# Shaping a nanobody against a DUF3168 domain-containing protein

The surface under the starting binder consists of a loop rich in leucine and threonine and, beside it, strands bearing several glutamates. It belongs to a DUF3168 domain-containing protein from an unclassified Chelatococcus. The binder is a nanobody, a single antibody domain with three variable loops, CDR1 to CDR3.

Target sequence: MEVTHALQAAAVAALKASPAVTALVAGRVLDRVPDKTAFPYVNLSGFQLIQDDADCIDGAEIFFDVHVWSRTVARTESADIAGAVREVLHKATLLLTDAELTELEHRDTRYMRDPDGVTNHAVVTFRALIEAL

Starting nanobody: QVQLVESGGGLVQAGGSLRLSCAASGFTFSDKIMYWYRQAPGKEREWVAAILIKYGDTRYADSVKGRFTISRDNAKNTVYLQMNSLKPEDTAVYYCNVRLRTSSGELERYWGQGTQVTVSA

Predicted complex (target, then binder):
Amino acid sequence: MEVTHALQAAAVAALKASPAVTALVAGRVLDRVPDKTAFPYVNLSGFQLIQDDADCIDGAEIFFDVHVWSRTVARTESADIAGAVREVLHKATLLLTDAELTELEHRDTRYMRDPDGVTNHAVVTFRALIEAL
Amino acid sequence: QVQLVESGGGLVQAGGSLRLSCAASGFTFSDKIMYWYRQAPGKEREWVAAILIKYGDTRYADSVKGRFTISRDNAKNTVYLQMNSLKPEDTAVYYCNVRLRTSSGELERYWGQGTQVTVSA
């Protein structure tokens, strides 16, 4: 299994298994966002494999984004969801297919409002180090 | 003082079964991923199976899927490998391991002594 696919599958599973995330977005943790998806929801994207030989243990370094989408008057909902996402994934122990996750860390969270003036958007960025099994 | 102690190996005929055990101590077991590896003579160690202790999720190498089952007993800090439908190519020393962060922040693998499994034709 390709390493970014394995990481995405494990991260999605972890978020869906979290009671804190589920209380906020129900089951709406998505890799492809269907038309007319109800708010709030979370989707994962922006998986970027930097290089296999970047670290001294011959692994892969992957950055990815967890996108939070919310339509409330205040930013409280998107901030709460972003916080729950960080709690689940930051330094998480995730079981990958054919690979080992050796590091998973939160790197950045940015909050913004979309050009439509009503959608709140958070981008939560993670760095993962992975070794093949 | 991390310790991993494998047991349950032996000689078995093809088609037979064995159950391996790995008793763990010296670290927090309940939130770790535990692994089984094996090493045949003249070959590199290869991964066989993994279990995320906290939730019980499992993964297997293709060569053993459907024949081997990894499991755990949290109360005994023990991981098992049930090996069914054994083949001569399963002959190897079987090792359990865990990867733990050292005081310097590096991840290191800790291995048991291994247990010999020999499958005769």

All structures and effects on binding here are computed estimates, presumably reasonable but not measured. Numbering runs sequentially along each chain and follows no antibody scheme. Each step mutates the working design, meaning the best nanobody so far, and is judged against it. Mutations carry forward only when they improve on it.

## 1. L107W

Leu107, in the binder's CDR3, rests against target Thr102. Note that L107W is expected to weaken the complex greatly.

The variant has no reliable placement on the target. Tryptophan's rigid double ring is much larger than leucine and may not fit beside this strand. Leu107 stays.

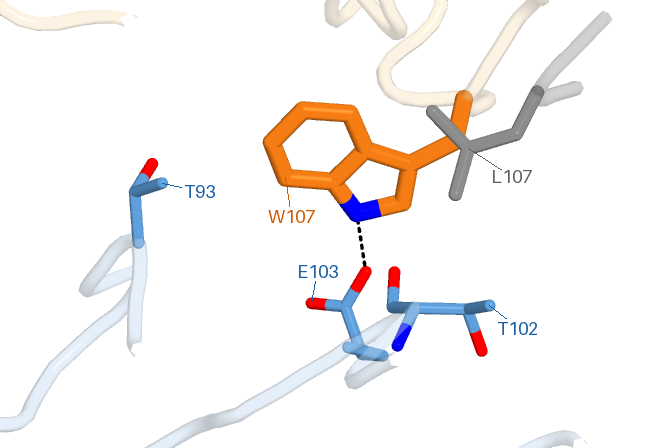
L107W near target Thr93, Thr102 and Glu103, with the old side chain in gray, the new one in orange and target residues in blue. In every panel, a dashed line is a polar contact in that particular model; only those that persist from model to model count as bonds in the text.

## 2. A50F+D57M

Ala50 and Asp57, both in CDR2, only graze target Leu95. What happens to predicted binding with A50F+D57M is that it drops sharply.

No convincing arrangement of the two proteins emerges. Hydrophobic side chains suit a leucine neighbor only if there is room, so crowding is a possible cause. Either mutation could be responsible, and neither is kept.

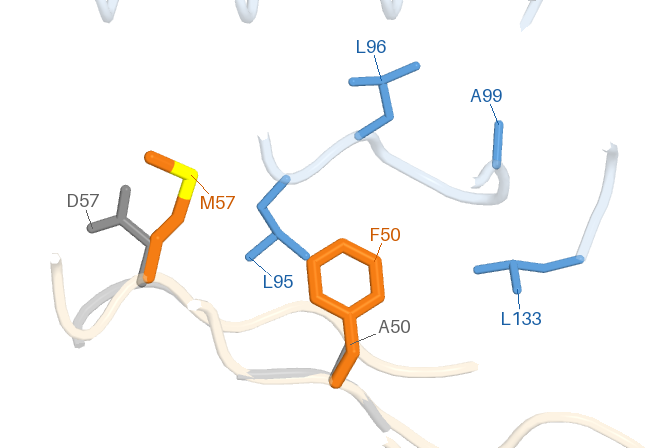
A50F+D57M laid onto the working design's pose, near target Leu95, Leu96, Ala99 and Leu133.

## 3. I33L+Y35T

In CDR1, Ile33 lies against target Thr93 and Leu95, and Tyr35 against target Glu100 and Leu133. The model suggests that I33L+Y35T leaves affinity lower than before.

The nanobody now sits differently: its Leu33 meets target Arg71, and its Thr35 finds no lasting partner. Reshaping one side chain while removing an aromatic ring probably undermines the original fit. Both mutations are dropped.

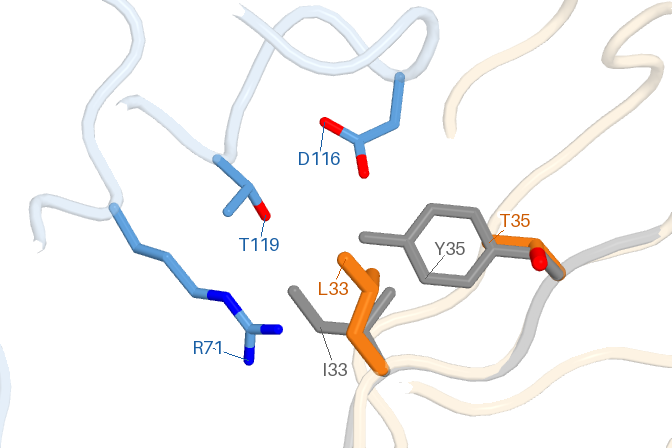
I33L+Y35T with the old binder laid onto the new pose, near target Arg71, Asp116 and Thr119.

## 4. D31Y+D57F

Asp31 in CDR1 brushes target Thr93, and Asp57 in CDR2 makes similarly faint contact with target Leu95. With D31Y+D57F, the modelled complex seems far more loosely bound.

The binder's position becomes uncertain. Two small, charged side chains give way to aromatic rings, which may be awkward beside the target loop, but the contacts do not establish a cause. The working design is unchanged.

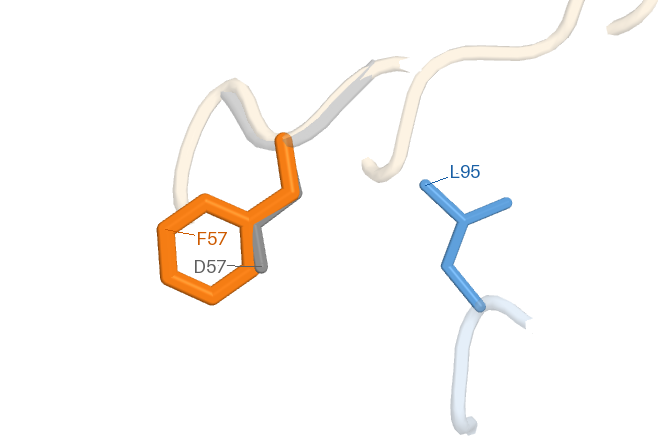
D57F laid onto the working design's pose, beside target Leu95.

## 5. R109T

Arg109 in CDR3 forms a salt bridge with target Glu100. Assuming the binder acquires R109T, the complex is predicted to be much less stable.

The variant does not settle into a dependable pose. Threonine is short and neutral, so it cannot replace arginine's pairing with a carboxylate. As this mutation comes alone, the lost salt bridge is the likely explanation. Arg109 stays.

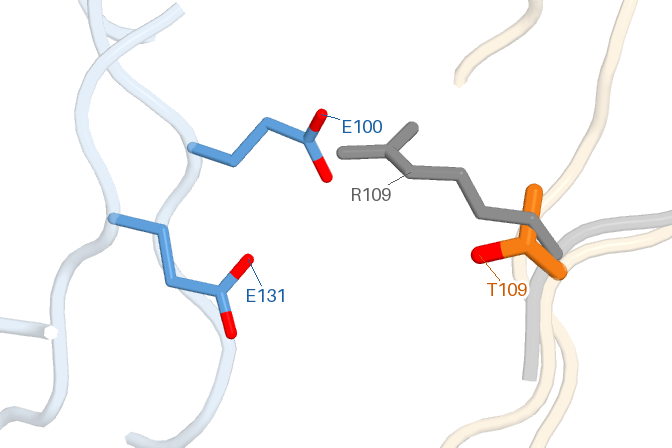
R109T laid onto the working design's pose, near target Glu100 and Glu131.

## 6. I33N+R101N

Ile33 in CDR1 contacts target Thr93 and Leu95. Arg101 in CDR3 hydrogen-bonds to the backbone of target Thr102 and forms a salt bridge with target Glu103. Note that I33N+R101N is expected to weaken the complex severely.

No trustworthy contacts can be assigned. Asparagine makes a hydrophobic position polar at 33 and removes a positive charge at 101, and either could plausibly hurt. The pair is discarded.

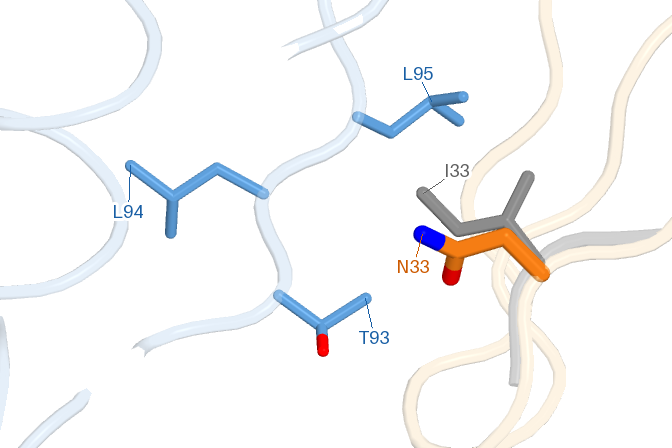
I33N laid onto the working design's pose, near target Thr93, Leu94 and Leu95.

## 7. R59K+L107I

Arg59 in CDR2 lies along target Leu95, Leu96 and Thr97, hydrogen-bonding to Thr97, while Leu107 in CDR3 touches target Thr102. What happens to computed binding with R59K+L107I is that it falls steeply.

The docking becomes unreliable, although charge and hydrophobicity are conserved. Geometry may be the reason: lysine has a different hydrogen-bonding tip, and isoleucine branches closer to the backbone. Neither is adopted.

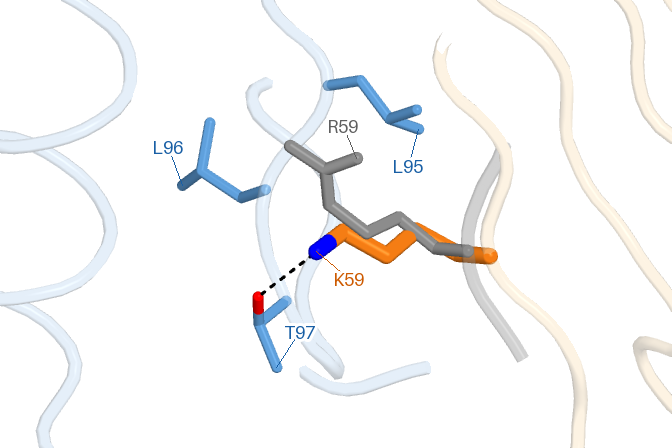
R59K beside target Leu95, Leu96 and Thr97.

## 8. Y55W+D57I

In CDR2, Tyr55 has no consistent contact with the target, and Asp57 just reaches target Leu95. The model suggests that Y55W+D57I leaves affinity higher than before.

Trp55 nestles against target Ala14, Ala17, Ser18 and Val88, and Ile57 meets target Ala13. These small, mostly helical residues offer a largely nonpolar surface, and covering it probably explains the gain, though the two mutations' shares are unknown.

Other contacts shift too. Binder Asp31 gains a backbone hydrogen bond with target Thr93, binder Ala50 closes onto target Leu95, and binder Leu52 moves from that leucine to Thr93. Binder Tyr35 and Trp47 lose their packing against target Glu100 and Leu133, respectively. Both mutations enter the working design.

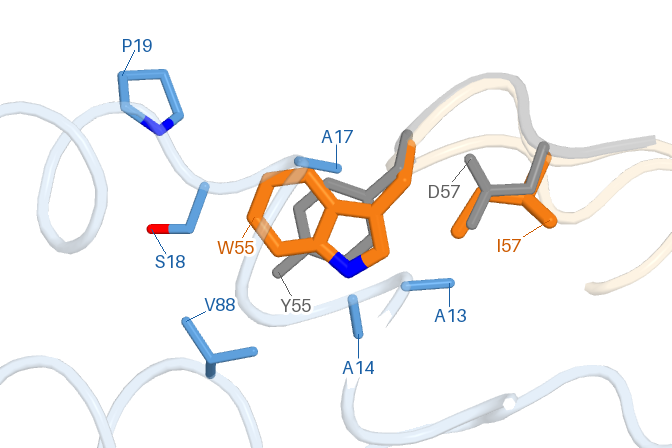
Y55W+D57I with the old binder laid onto the new pose, near target Ala13, Ala14, Ala17, Ser18, Pro19 and Val88.

## 9. A50T+R101N

Ala50 in CDR2 now sits against target Leu95, and Arg101 in CDR3 still engages target Thr102 and Glu103. With A50T+R101N, the predicted complex seems much more loosely bound.

No clear binding mode remains. R101N also features in step 6, which casts suspicion on the loss of arginine, but a larger, more polar residue at 50 could contribute. Neither mutation carries forward.

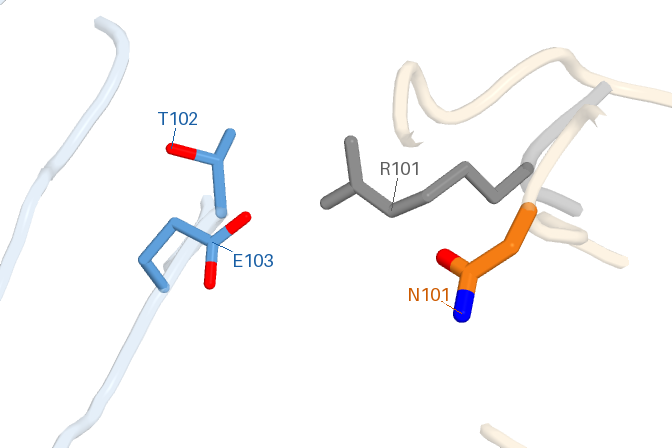
R101N laid onto the working design's pose, near target Thr102 and Glu103.

## 10. T58I

Thr58 in CDR2 makes only glancing contact with target Leu95. Assuming the binder acquires T58I, the complex is predicted to be more stable.

Ile58 touches that leucine just as lightly, and the backbone hydrogen bond between binder Asp31 and target Thr93 disappears. The contacts therefore do not explain the gain. T58I joins the working design.

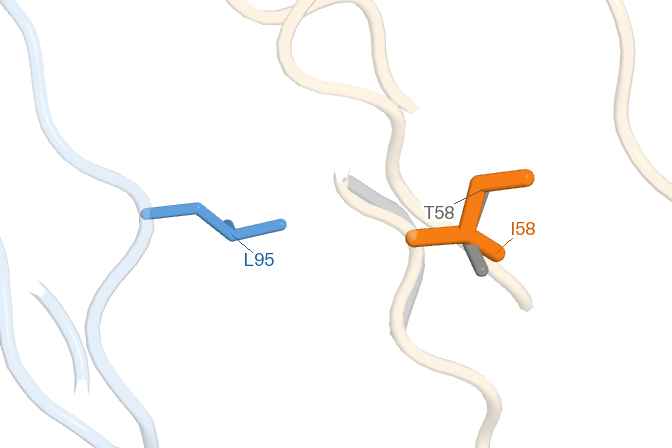
T58I beside target Leu95.

## 11. L52G

Leu52 in CDR2 presses against target Thr93. Note that L52G is expected to weaken the complex greatly.

The nanobody can no longer be placed with confidence. Glycine removes the side chain and frees the backbone, so it may both leave a gap and loosen the loop carrying binder Trp55 and Ile57. Leu52 stays.

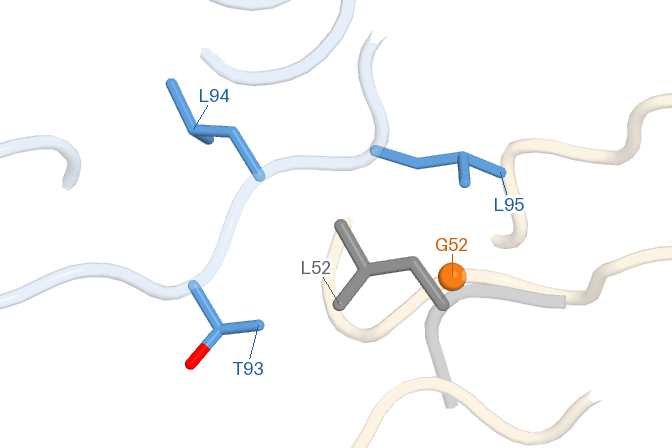
L52G laid onto the working design's pose, near target Thr93, Leu94 and Leu95.

## 12. R99T

Arg99 in CDR3 lies against target Glu100 and forms salt bridges with both it and target Glu131. What happens to predicted binding with R99T is that it goes down sharply.

The resulting pose is too uncertain to interpret. Threonine lacks the charge to pair with the glutamates and probably the reach to preserve the packing. Arg99 is retained.

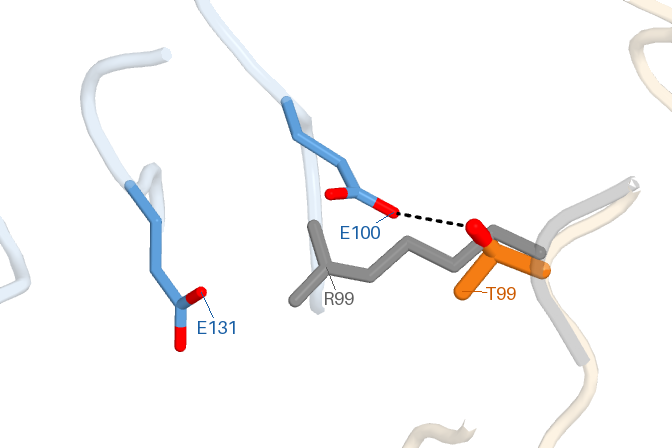
R99T near target Glu100 and Glu131.

## 13. R59Q+L107M

Arg59 in CDR2 contacts target Leu95 and hydrogen-bonds to target Thr97, while Leu107 in CDR3 leans on target Thr102. The model suggests that R59Q+L107M leaves affinity higher than before.

Gln59 and Met107 make the same contacts as their predecessors, so the source of the gain is unclear. Position 59 apparently needs no positive charge. Flexible, unbranched methionine may fit at 107 more easily than the tryptophan or isoleucine tried earlier, but its effect is not isolated. Both mutations join the working design.

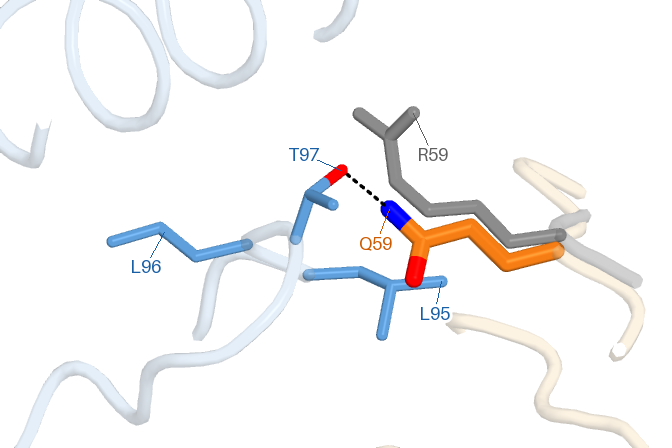
R59Q beside target Leu95, Leu96 and Thr97.

## 14. Y35M+R101L

Tyr35 in CDR1 now only skims target Glu100, while Arg101 in CDR3 bonds to the target's Thr102 backbone and Glu103 side chain. With Y35M+R101L, the computed complex seems far more loosely bound.

No well-defined interface is found. Leucine's side chain can supply neither a hydrogen bond nor a salt bridge, which is a likely cause, although Y35M may add to the loss. The pair is set aside.

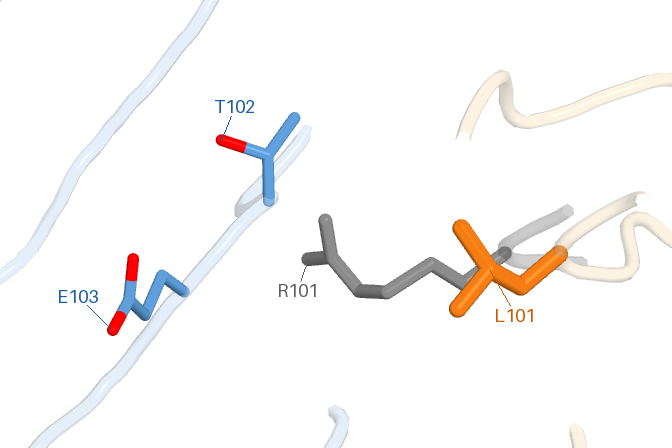
R101L near target Thr102 and Glu103.

## 15. R99I+R101H

Between them, Arg99 and Arg101 in CDR3 pair with target Glu100, Glu131 and Glu103 and hold the backbone of target Thr102. Assuming the binder acquires R99I+R101H, the complex is expected to be far less stable.

Where the variant would sit is unresolved. Isoleucine is uncharged and histidine mostly so at neutral pH, so the acidic strands presumably lose two charge partners at once. Both arginines stay.

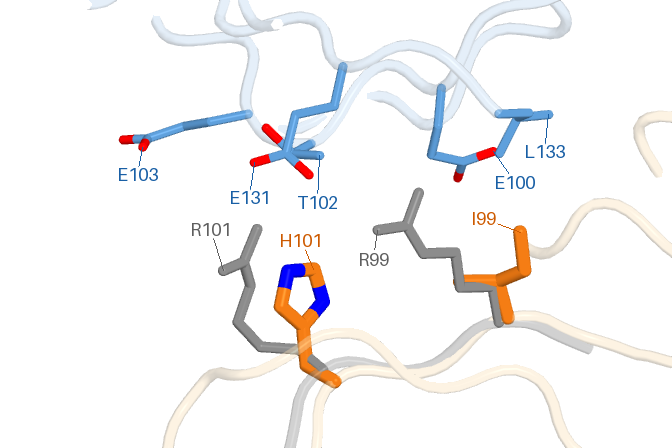
R99I+R101H near target Glu100, Thr102, Glu103, Glu131 and Leu133.

## 16. I33V+R99L

Ile33 in CDR1 spans target Thr93 and Leu95, and Arg99 in CDR3 bridges target Glu100 and Glu131. Note that I33V+R99L is expected to weaken the complex.

Val33 keeps contact with target Leu95 but loses Thr93. Leu99 still rests against target Glu100, without the salt bridges. That surviving packing may be why the decline is milder than with R99T, though the two mutations cannot be separated. Neither is kept.

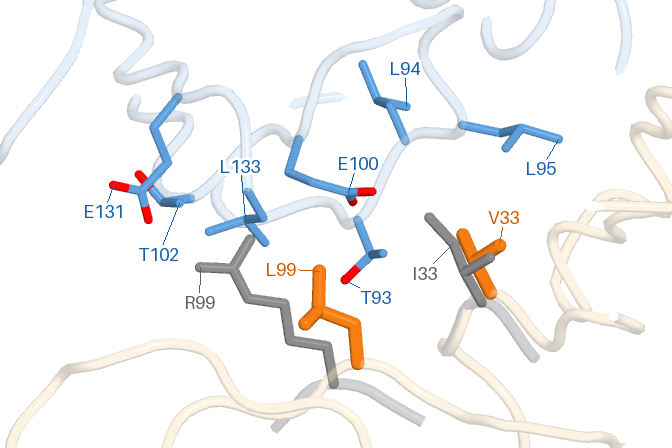
I33V+R99L near target Thr93, Leu95, Glu100, Glu131 and their neighbors.

## What this target wants from a binder

The best design overall carries Y55W+D57I+T58I+R59Q+L107M. It is predicted to bind far better than the starting nanobody, and its interface is modelled with confidence.

Final nanobody: QVQLVESGGGLVQAGGSLRLSCAASGFTFSDKIMYWYRQAPGKEREWVAAILIKWGIIQYADSVKGRFTISRDNAKNTVYLQMNSLKPEDTAVYYCNVRLRTSSGEMERYWGQGTQVTVSA

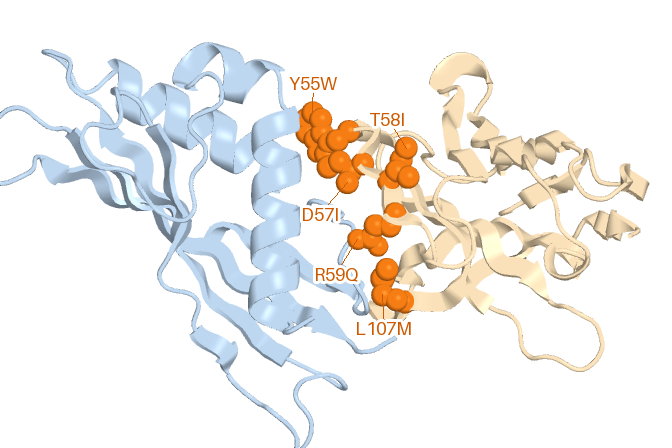
The whole final complex, with the target in pale blue, the binder in pale orange and side chains that differ from the start as orange spheres.

At the target's acidic strands, the predictions favor long, positive side chains in CDR3: Arg99 for target Glu100 and Glu131, Arg101 for target Glu103 and the Thr102 backbone, and Arg109 for target Glu100. Single mutations support Arg99 and Arg109, whereas the case for Arg101 rests on paired ones. Nearby, binder Met107 provides flexible packing against target Thr102.

At the target loop, they favor closely fitting aliphatic residues, with binder Ile33, Ala50 and Leu52 covering target Thr93 and Leu95. Binder Gln59 adds a hydrogen bond to target Thr97, and binder Asp31 again shows its backbone bond with target Thr93 in the final model.

At the target's alanine-rich helical patch, they favor a large aromatic and a branched hydrophobic residue together, binder Trp55 and Ile57. Isoleucine is also preferred at binder position 58, despite its slight contact.

The predictions argue against removing those CDR3 arginines, placing glycine at 52 or putting tryptophan at 107. They also suggest caution with swaps that look conservative, since shape and reach appear to matter here alongside charge and hydrophobicity.